Target, an mRNA interferase from Thermus: MELRRGDILLVDFDPGSPGEAAKVRPAILVTNDVANAYSPVVVVVPLTSNISRIYPFELFLPADRTGLDRDSKAQVQLIRHVHRRRVRAHLGTLPGDLLEALDIRIREHLGLE

Starting binder, a nanobody: QVQLVESGGGLVQAGGSLRLSCAASGSIDEIIIMGWYRQAPGKERELVAAIASDGDTDYADSVKGRFTISRDNAKNTVYLQMNSLKPEDTAVYYCNFLILQNRRGRFRLEEYWGKGTPVTVSS

Predicted starting complex, target first:
């Protein structure tokens, strides 16, 4: 599977957790494309459909802009690495304006310019 | 609608073997993960084994080396070969499918459970 920055991926975050199915959730790929092509490890921002509260470092994502069945948010505070073998499907690509908005939140949350 | 049907449970002596099957029927676009869970009396349901569409597998530590999960994609069926059974393996075994459905151009991740098949391992 070819991976590109801004892709919406289905990722298996917690395989083998007792008492539940693997925690498979959508996420936005945010590693640069050189790393995406070459590295066994990539970095993603998980999505959730729990949008009852959206903190300033989170980004709201309308369902019609993601191709998911529900509105969601990107949880920048939960940015994390995953091994590329944990990517289970490609769901689409985040529109450019939303990816730019996500980049702003990542820079702010990580204290970068 | 998707329906899951388990088979292959029953009573077996310690050291014996059983093979569980679970077949999915209905409208299915893409099966992401097939898995087996078990629940013993008075305990929480726990993962036994899972297999992803690319063949990647995960096992509970308590069953590694004794149980083998496999799949038949043409039949939408998952199997659990259970060897060297112990009384501690006594439980109701449930199959679980995680399915990515395309609902009019929107992706929806849906989880389905079987009704369970009892396995009893006598000493």
């Amino acid at each position: 599977m070819e991976l590109r920055r801004g892709d919406i991926l289905l990722v298996d975050f917690d395989p083998g957790s007792p008492g539940e199915a693997a925690k498979v959730r959508p996420a936005i790929l945010v590693t640069n494309d050189v790393a995406n092509a070459y590295s066994p490890v990539v970095v993603v921002v998980p999505l959730t459909s729990n949008i009852s509260r959206i903190y300033p470092f989170e980004l709201f994502l309308p369902a019609d802009r993601t191709g998911l069945d529900r509105d969601s948010k990107a949880q920048v505070q939960l940015i994390r690495h995953v091994h590329r073998r944990r990517v289970r499907a490609h769901l689409g690509t985040l529109p450019g304006d939303l990816l730019e908005a996500l980049d702003i939140r990542i820079r702010e949350h990580l204290g970068l310019e | 609608q998707v329906q899951l049907v388990e088979s292959g449970g029953g009573l077996v002596q310690a050291g014996g073997s059983l093979r569980l099957s679970c077949a999915a029927s209905g409208s299915i676009d893409e099966i992401i993960i097939m898995g087996w869970y078990r629940q013993a009396p008075g305990k929480e349901r726990e993962l036994v084994a899972a297999i992803a569409s690319d063949g990647d597998t995960d096992y509970a530590d308590s069953v590694k080396g004794r149980f083998t999960i496999s799949r038949d994609n043409a039949k939408n069926t998952v199997y659990l070969q259970m060897n060297s059974l112990k009384p501690e393996d006594t439980a109701v075994y449930y199959c679980n499918f995680l399915i990515l459905q395309n609902r009019r151009g929107r992706f929806r991740l849906e989880e389905y459970w079987g009704k369970g098949t009892p396995v009893t391992v006598s000493s």

The site comprised target strand residues L10, D12, V24, R88 and L91, helical residues including R85 and R86, and loops around P15 to A22 and G67 to D69. Numbering is sequential along each chain and follows no antibody scheme. All structures and binding outcomes were computed, and none was measured.

## Candidate 1

Predicted affinity fell sharply after L98->F, relative to the starting design. The CDR3 leucine had rested against target V24. The variant could not be placed reliably, so crowding by the larger ring was only a possible cause.

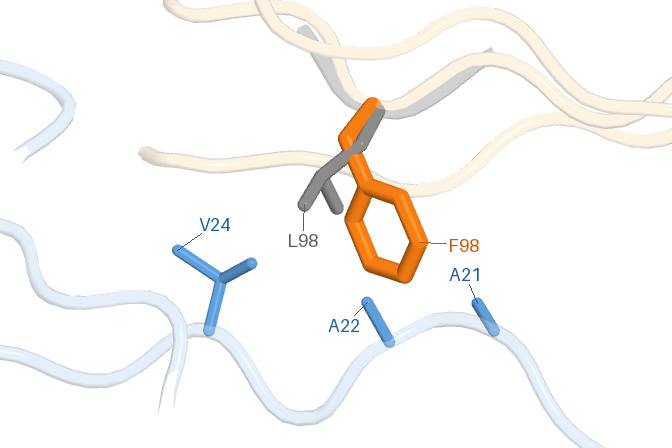
L98->F overlaid on the earlier pose near target A21, A22 and V24, with the old side chain gray, the new one orange and target residues blue. Dashes in these pictures mark polar contacts in a single prediction; the discussion ignores those that don't recur across predictions.

## Candidate 2

For D58->Q, the prediction was no difference. In CDR2, glutamine gave up the salt bridge to target R86 but stayed against target P15 and hydrogen-bonded to its backbone, perhaps in compensation. Framework Y37, R45 and L47 lost contacts with target E20, G19 and G16. The edit was not kept.

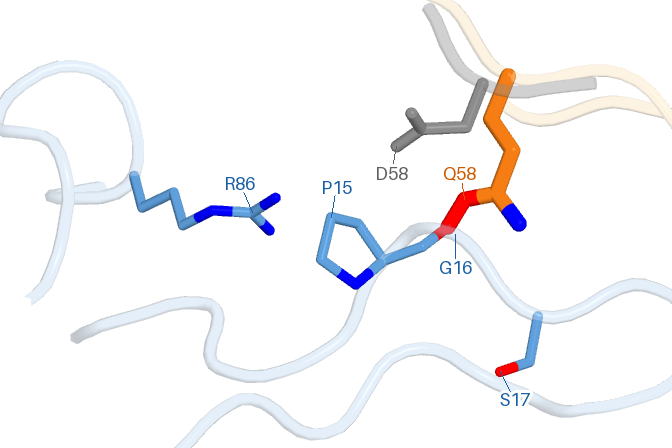
D58->Q with target P15, G16, S17 and R86.

## Candidate 3

The F107->R variant was predicted to bind about as strongly as the working design. This CDR3 position lost its contact with target L91 but retained backbone hydrogen bonds to target G67 and D69, which need no aromatic ring. Phenylalanine stayed.

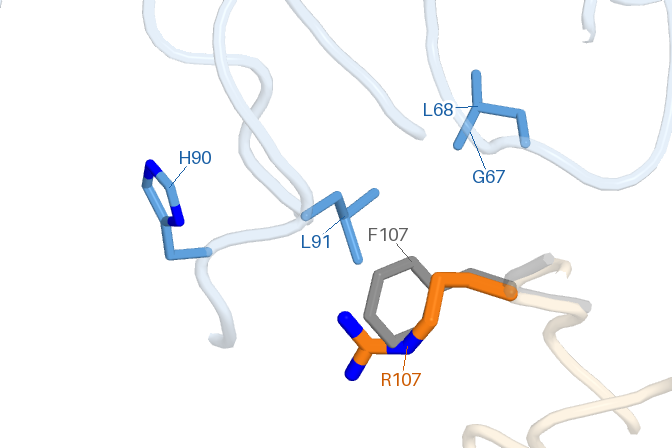
F107->R with target G67, L68, H90 and L91.

## Candidate 4

Predicted affinity was maintained after I33->K/L98->D. In CDR1, isoleucine had only grazed the target, whereas lysine formed a salt bridge with target D12. Binder D98 largely withdrew from target V24, and the same framework contacts were lost as in candidate 2. Gains and losses may have cancelled, and neither edit was kept.

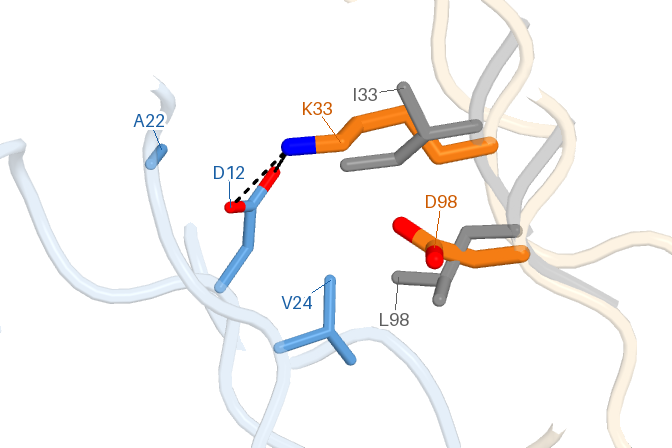
I33->K/L98->D with target D12, A22 and V24.

## Candidate 5

For D56->W/L100->F, the prediction was much worse binding, with no dependable model of the complex. Binder D56 had formed salt bridges with target R85 and R88, and binder L100 had lain against target L91. Either the lost charge or the added bulk could have been responsible.

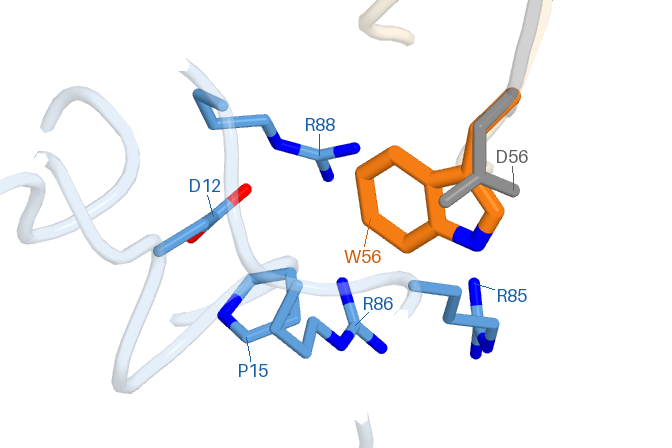
D56->W overlaid on the earlier pose near target R85, R86 and R88.

## Candidate 6

The F107->L/L109->I variant was predicted to bind far more weakly than the working design, and its placement was uncertain. Binder F107 had met target L91, and binder L109 had covered target L10 and V24. Since arginine was tolerated at 107, suspicion fell on the branching of I109, although that edit was not isolated.

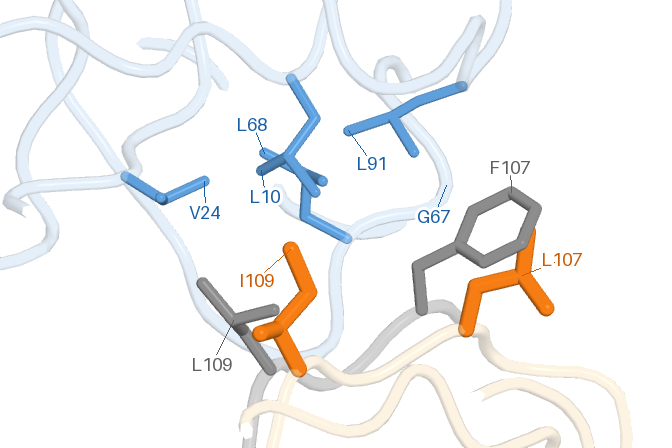
F107->L/L109->I overlaid on the earlier pose near target L10, V24 and L91.

## Candidate 7

Predicted affinity increased after R104->G/F107->K. Lysine preserved the backbone bonds to target G67 and D69 and the contact with target L91, and added hydrogen bonds to the backbone of target H90 and L91. Its flexible, amine-tipped chain plausibly suited both kinds of contact. Position 104 in CDR3 had no persistent target contact before or after, but an indirect contribution remained possible. This became the working design.

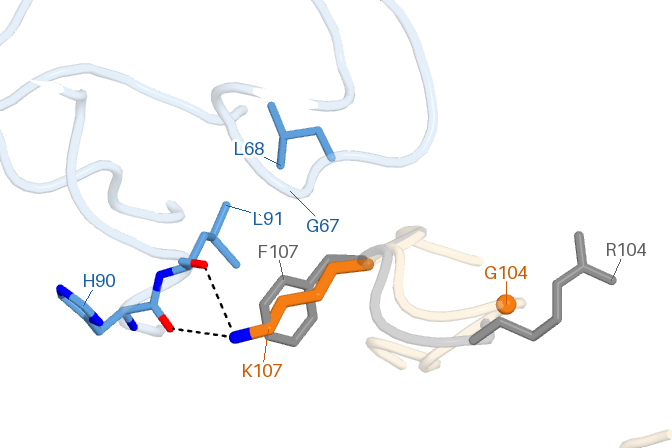
R104->G/F107->K with target G67, L68, H90 and L91.

## Candidate 8

For L109->Y, the prediction was worse binding. Tyrosine still met target L10 but exchanged target V24 for P26. Binder I32 lost target L10, and binder D58 left target P15. New salt bridges from D58 to target R85 and R88, and a hydrogen bond from binder Y37 to the target A22 backbone, evidently did not compensate. The larger ring may have disturbed the hydrophobic fit.

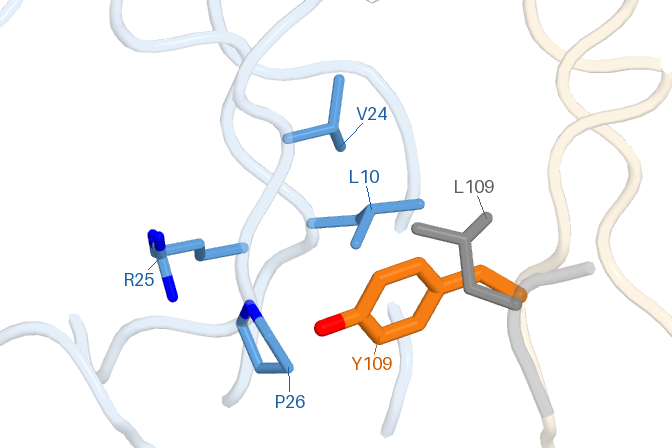
L109->Y with target L10, V24, R25 and P26.

## Candidate 9

The I32->D/E111->N variant was predicted to bind far more weakly than the working design and yielded no trustworthy complex. In CDR1, I32 had lain against target L10 and R88, while E111 in CDR3 had touched target A21. A charge beside the nonpolar target L10 was a plausible liability, but the edits could not be separated.

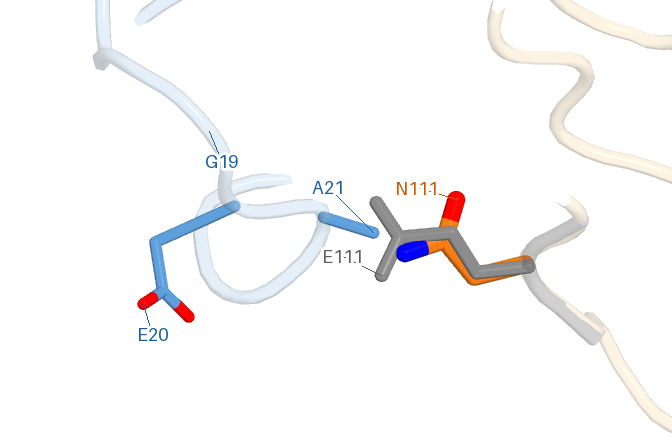
E111->N overlaid on the earlier pose near target G19, E20 and A21.

## Candidate 10

Predicted affinity was essentially unchanged after I33->K alone. A salt bridge to target D12 replaced glancing contacts with target D12, V24 and R88. The cost of stripping water from the charges may have offset their attraction. The edit was not adopted.

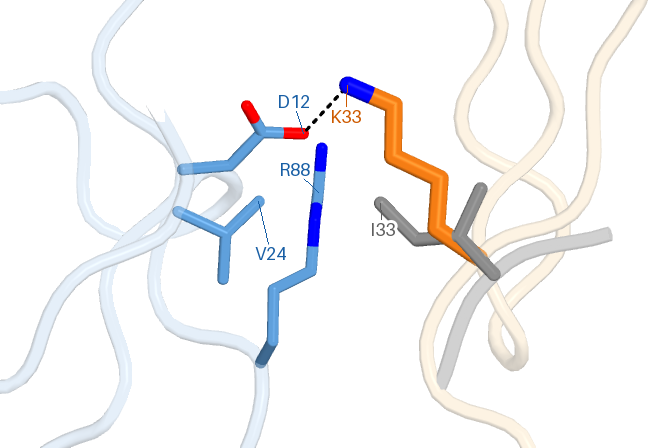
I33->K with target D12, V24 and R88.

## Candidate 11

For I33->Q, the prediction was worse binding. Glutamine only brushed target D12 and R88, and binder D58 lost its contact with target P15. It apparently offered neither the nonpolar surface of isoleucine nor the charge pairing of lysine.

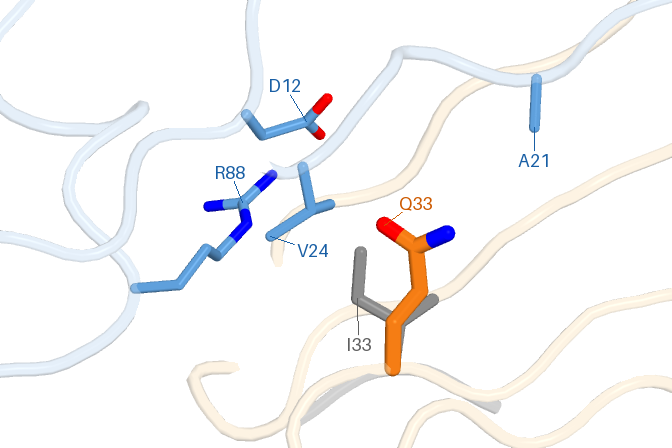
I33->Q with target D12, A21, V24 and R88.

## Candidate 12

The A52->F/L98->V variant was predicted to bind less strongly than the working design. In CDR2, phenylalanine met target R88 as alanine had, while binder V98 touched target A21 instead of V24. Binder I32, L47 and D58 lost contacts with target R88, G16 and P15, respectively. Either size change could have shifted the fit.

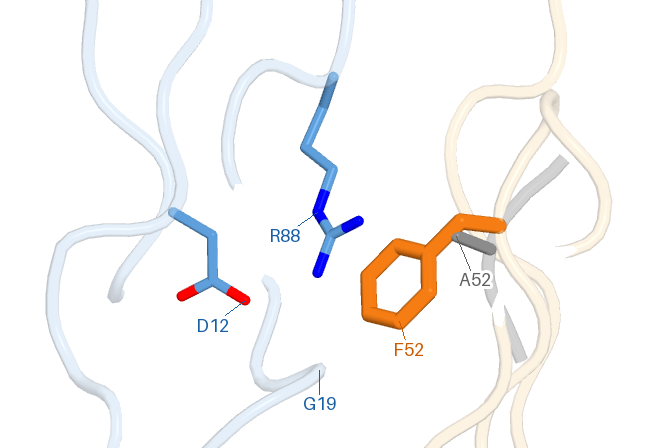
A52->F with target D12, G19 and R88.

## Candidate 13

Predicted affinity dropped steeply after D56->I/K107->Q, and no binding arrangement was well supported. The edits removed the acid that had paired with target R85 and R88 and the lysine that had reached target H90 and L91. The resemblance to candidate 5 suggested that D56 mattered, though it was never changed alone.

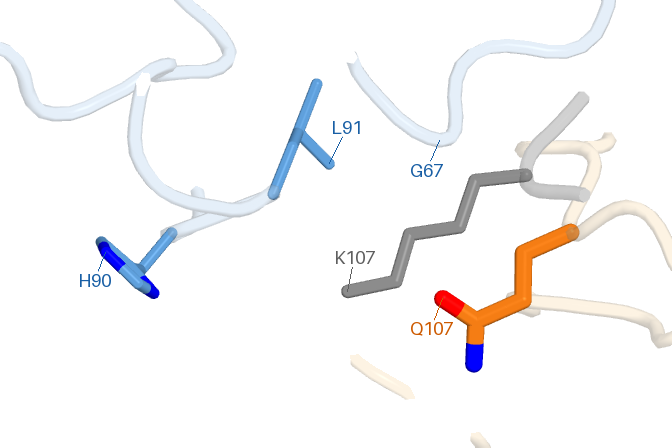
K107->Q overlaid on the earlier pose near target G67, H90 and L91.

## Candidate 14

For Q101->Y, the prediction was better binding. Neither side chain at this CDR3 position held a lasting target contact. Binder D58 gained a salt bridge to target R88, while binder K107 lost its bond to target H90 and binder L109 left target V24. These shifts did not clearly explain the gain. The edit joined the working design.

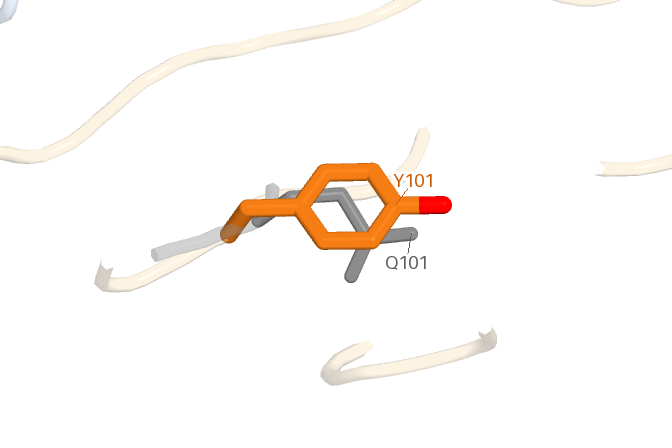
Q101->Y, with no target residue close enough to be drawn.

## Candidate 15

The I33->K/N102->D variant was predicted to bind more strongly than the working design. Lysine lay against target D12 and formed a salt bridge with it, while position 102 in CDR3 remained without a stable target contact. Binder L109 regained target V24, and binder D58 lost its bridge to target R88. Because K33 alone had been neutral, the gain may have depended on D102 or the Y101 background. Both edits were carried forward.

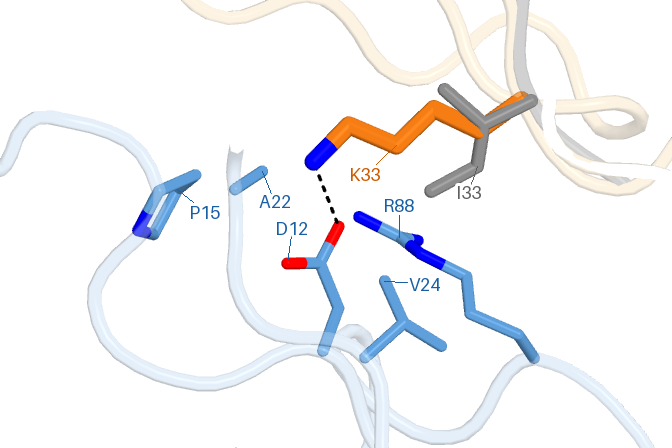
I33->K with target D12, P15, A22, V24 and R88.

## Candidate 16

Predicted affinity decreased after K33->M/G105->Q. Methionine still touched target D12 but could not form a salt bridge. Position 105 in CDR3 only skimmed target G67 with either residue. The lost charge pair or reduced loop flexibility could have explained the decline, and neither edit was kept.

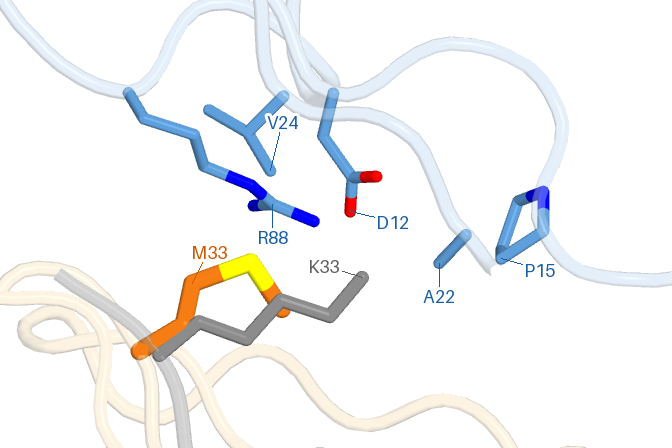
K33->M with target D12, P15, A22, V24 and R88.

## Final design and target preferences

The best design was candidate 15, which carried I33->K/Q101->Y/N102->D/R104->G/F107->K. It had a confidently modelled interface and was predicted to bind far better than the starting design.

Final sequence: QVQLVESGGGLVQAGGSLRLSCAASGSIDEIIKMGWYRQAPGKERELVAAIASDGDTDYADSVKGRFTISRDNAKNTVYLQMNSLKPEDTAVYYCNFLILYDRGGRKRLEEYWGKGTPVTVSS

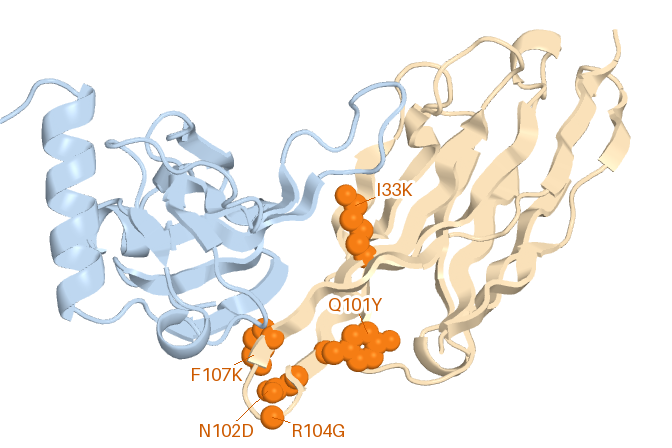
The final complex, with the target pale blue, the binder pale orange and side chains that differ from the start as orange spheres.

The predictions favored aliphatic side chains at binder I32, L98, L100 and L109, covering target L10, V24 and L91. They also favored an acid at binder 56, facing target R85 and R88, although that evidence came from paired edits. Binder 58, near target P15 and R86, tolerated glutamine. Lysine at binder 33 complemented target D12 but accompanied a gain only in combination.

Binder residues 106 to 108 lay along the target loop from G67 to D69, held by backbone bonds from position 107, where lysine also preserved contact with target L91. Framework Y37, R45 and L47 met the target loop from P15 to A22. Binder Y101, D102 and G104 appeared in favored designs without steady target contacts, so any benefit was presumably indirect.

On their own, aromatic replacements at binder 98 or 109 and glutamine at 33 lowered predicted binding. Paired edits also argued, less conclusively, against a charge at binder 32, added bulk at 52 or 100, and removal of the acid at 56.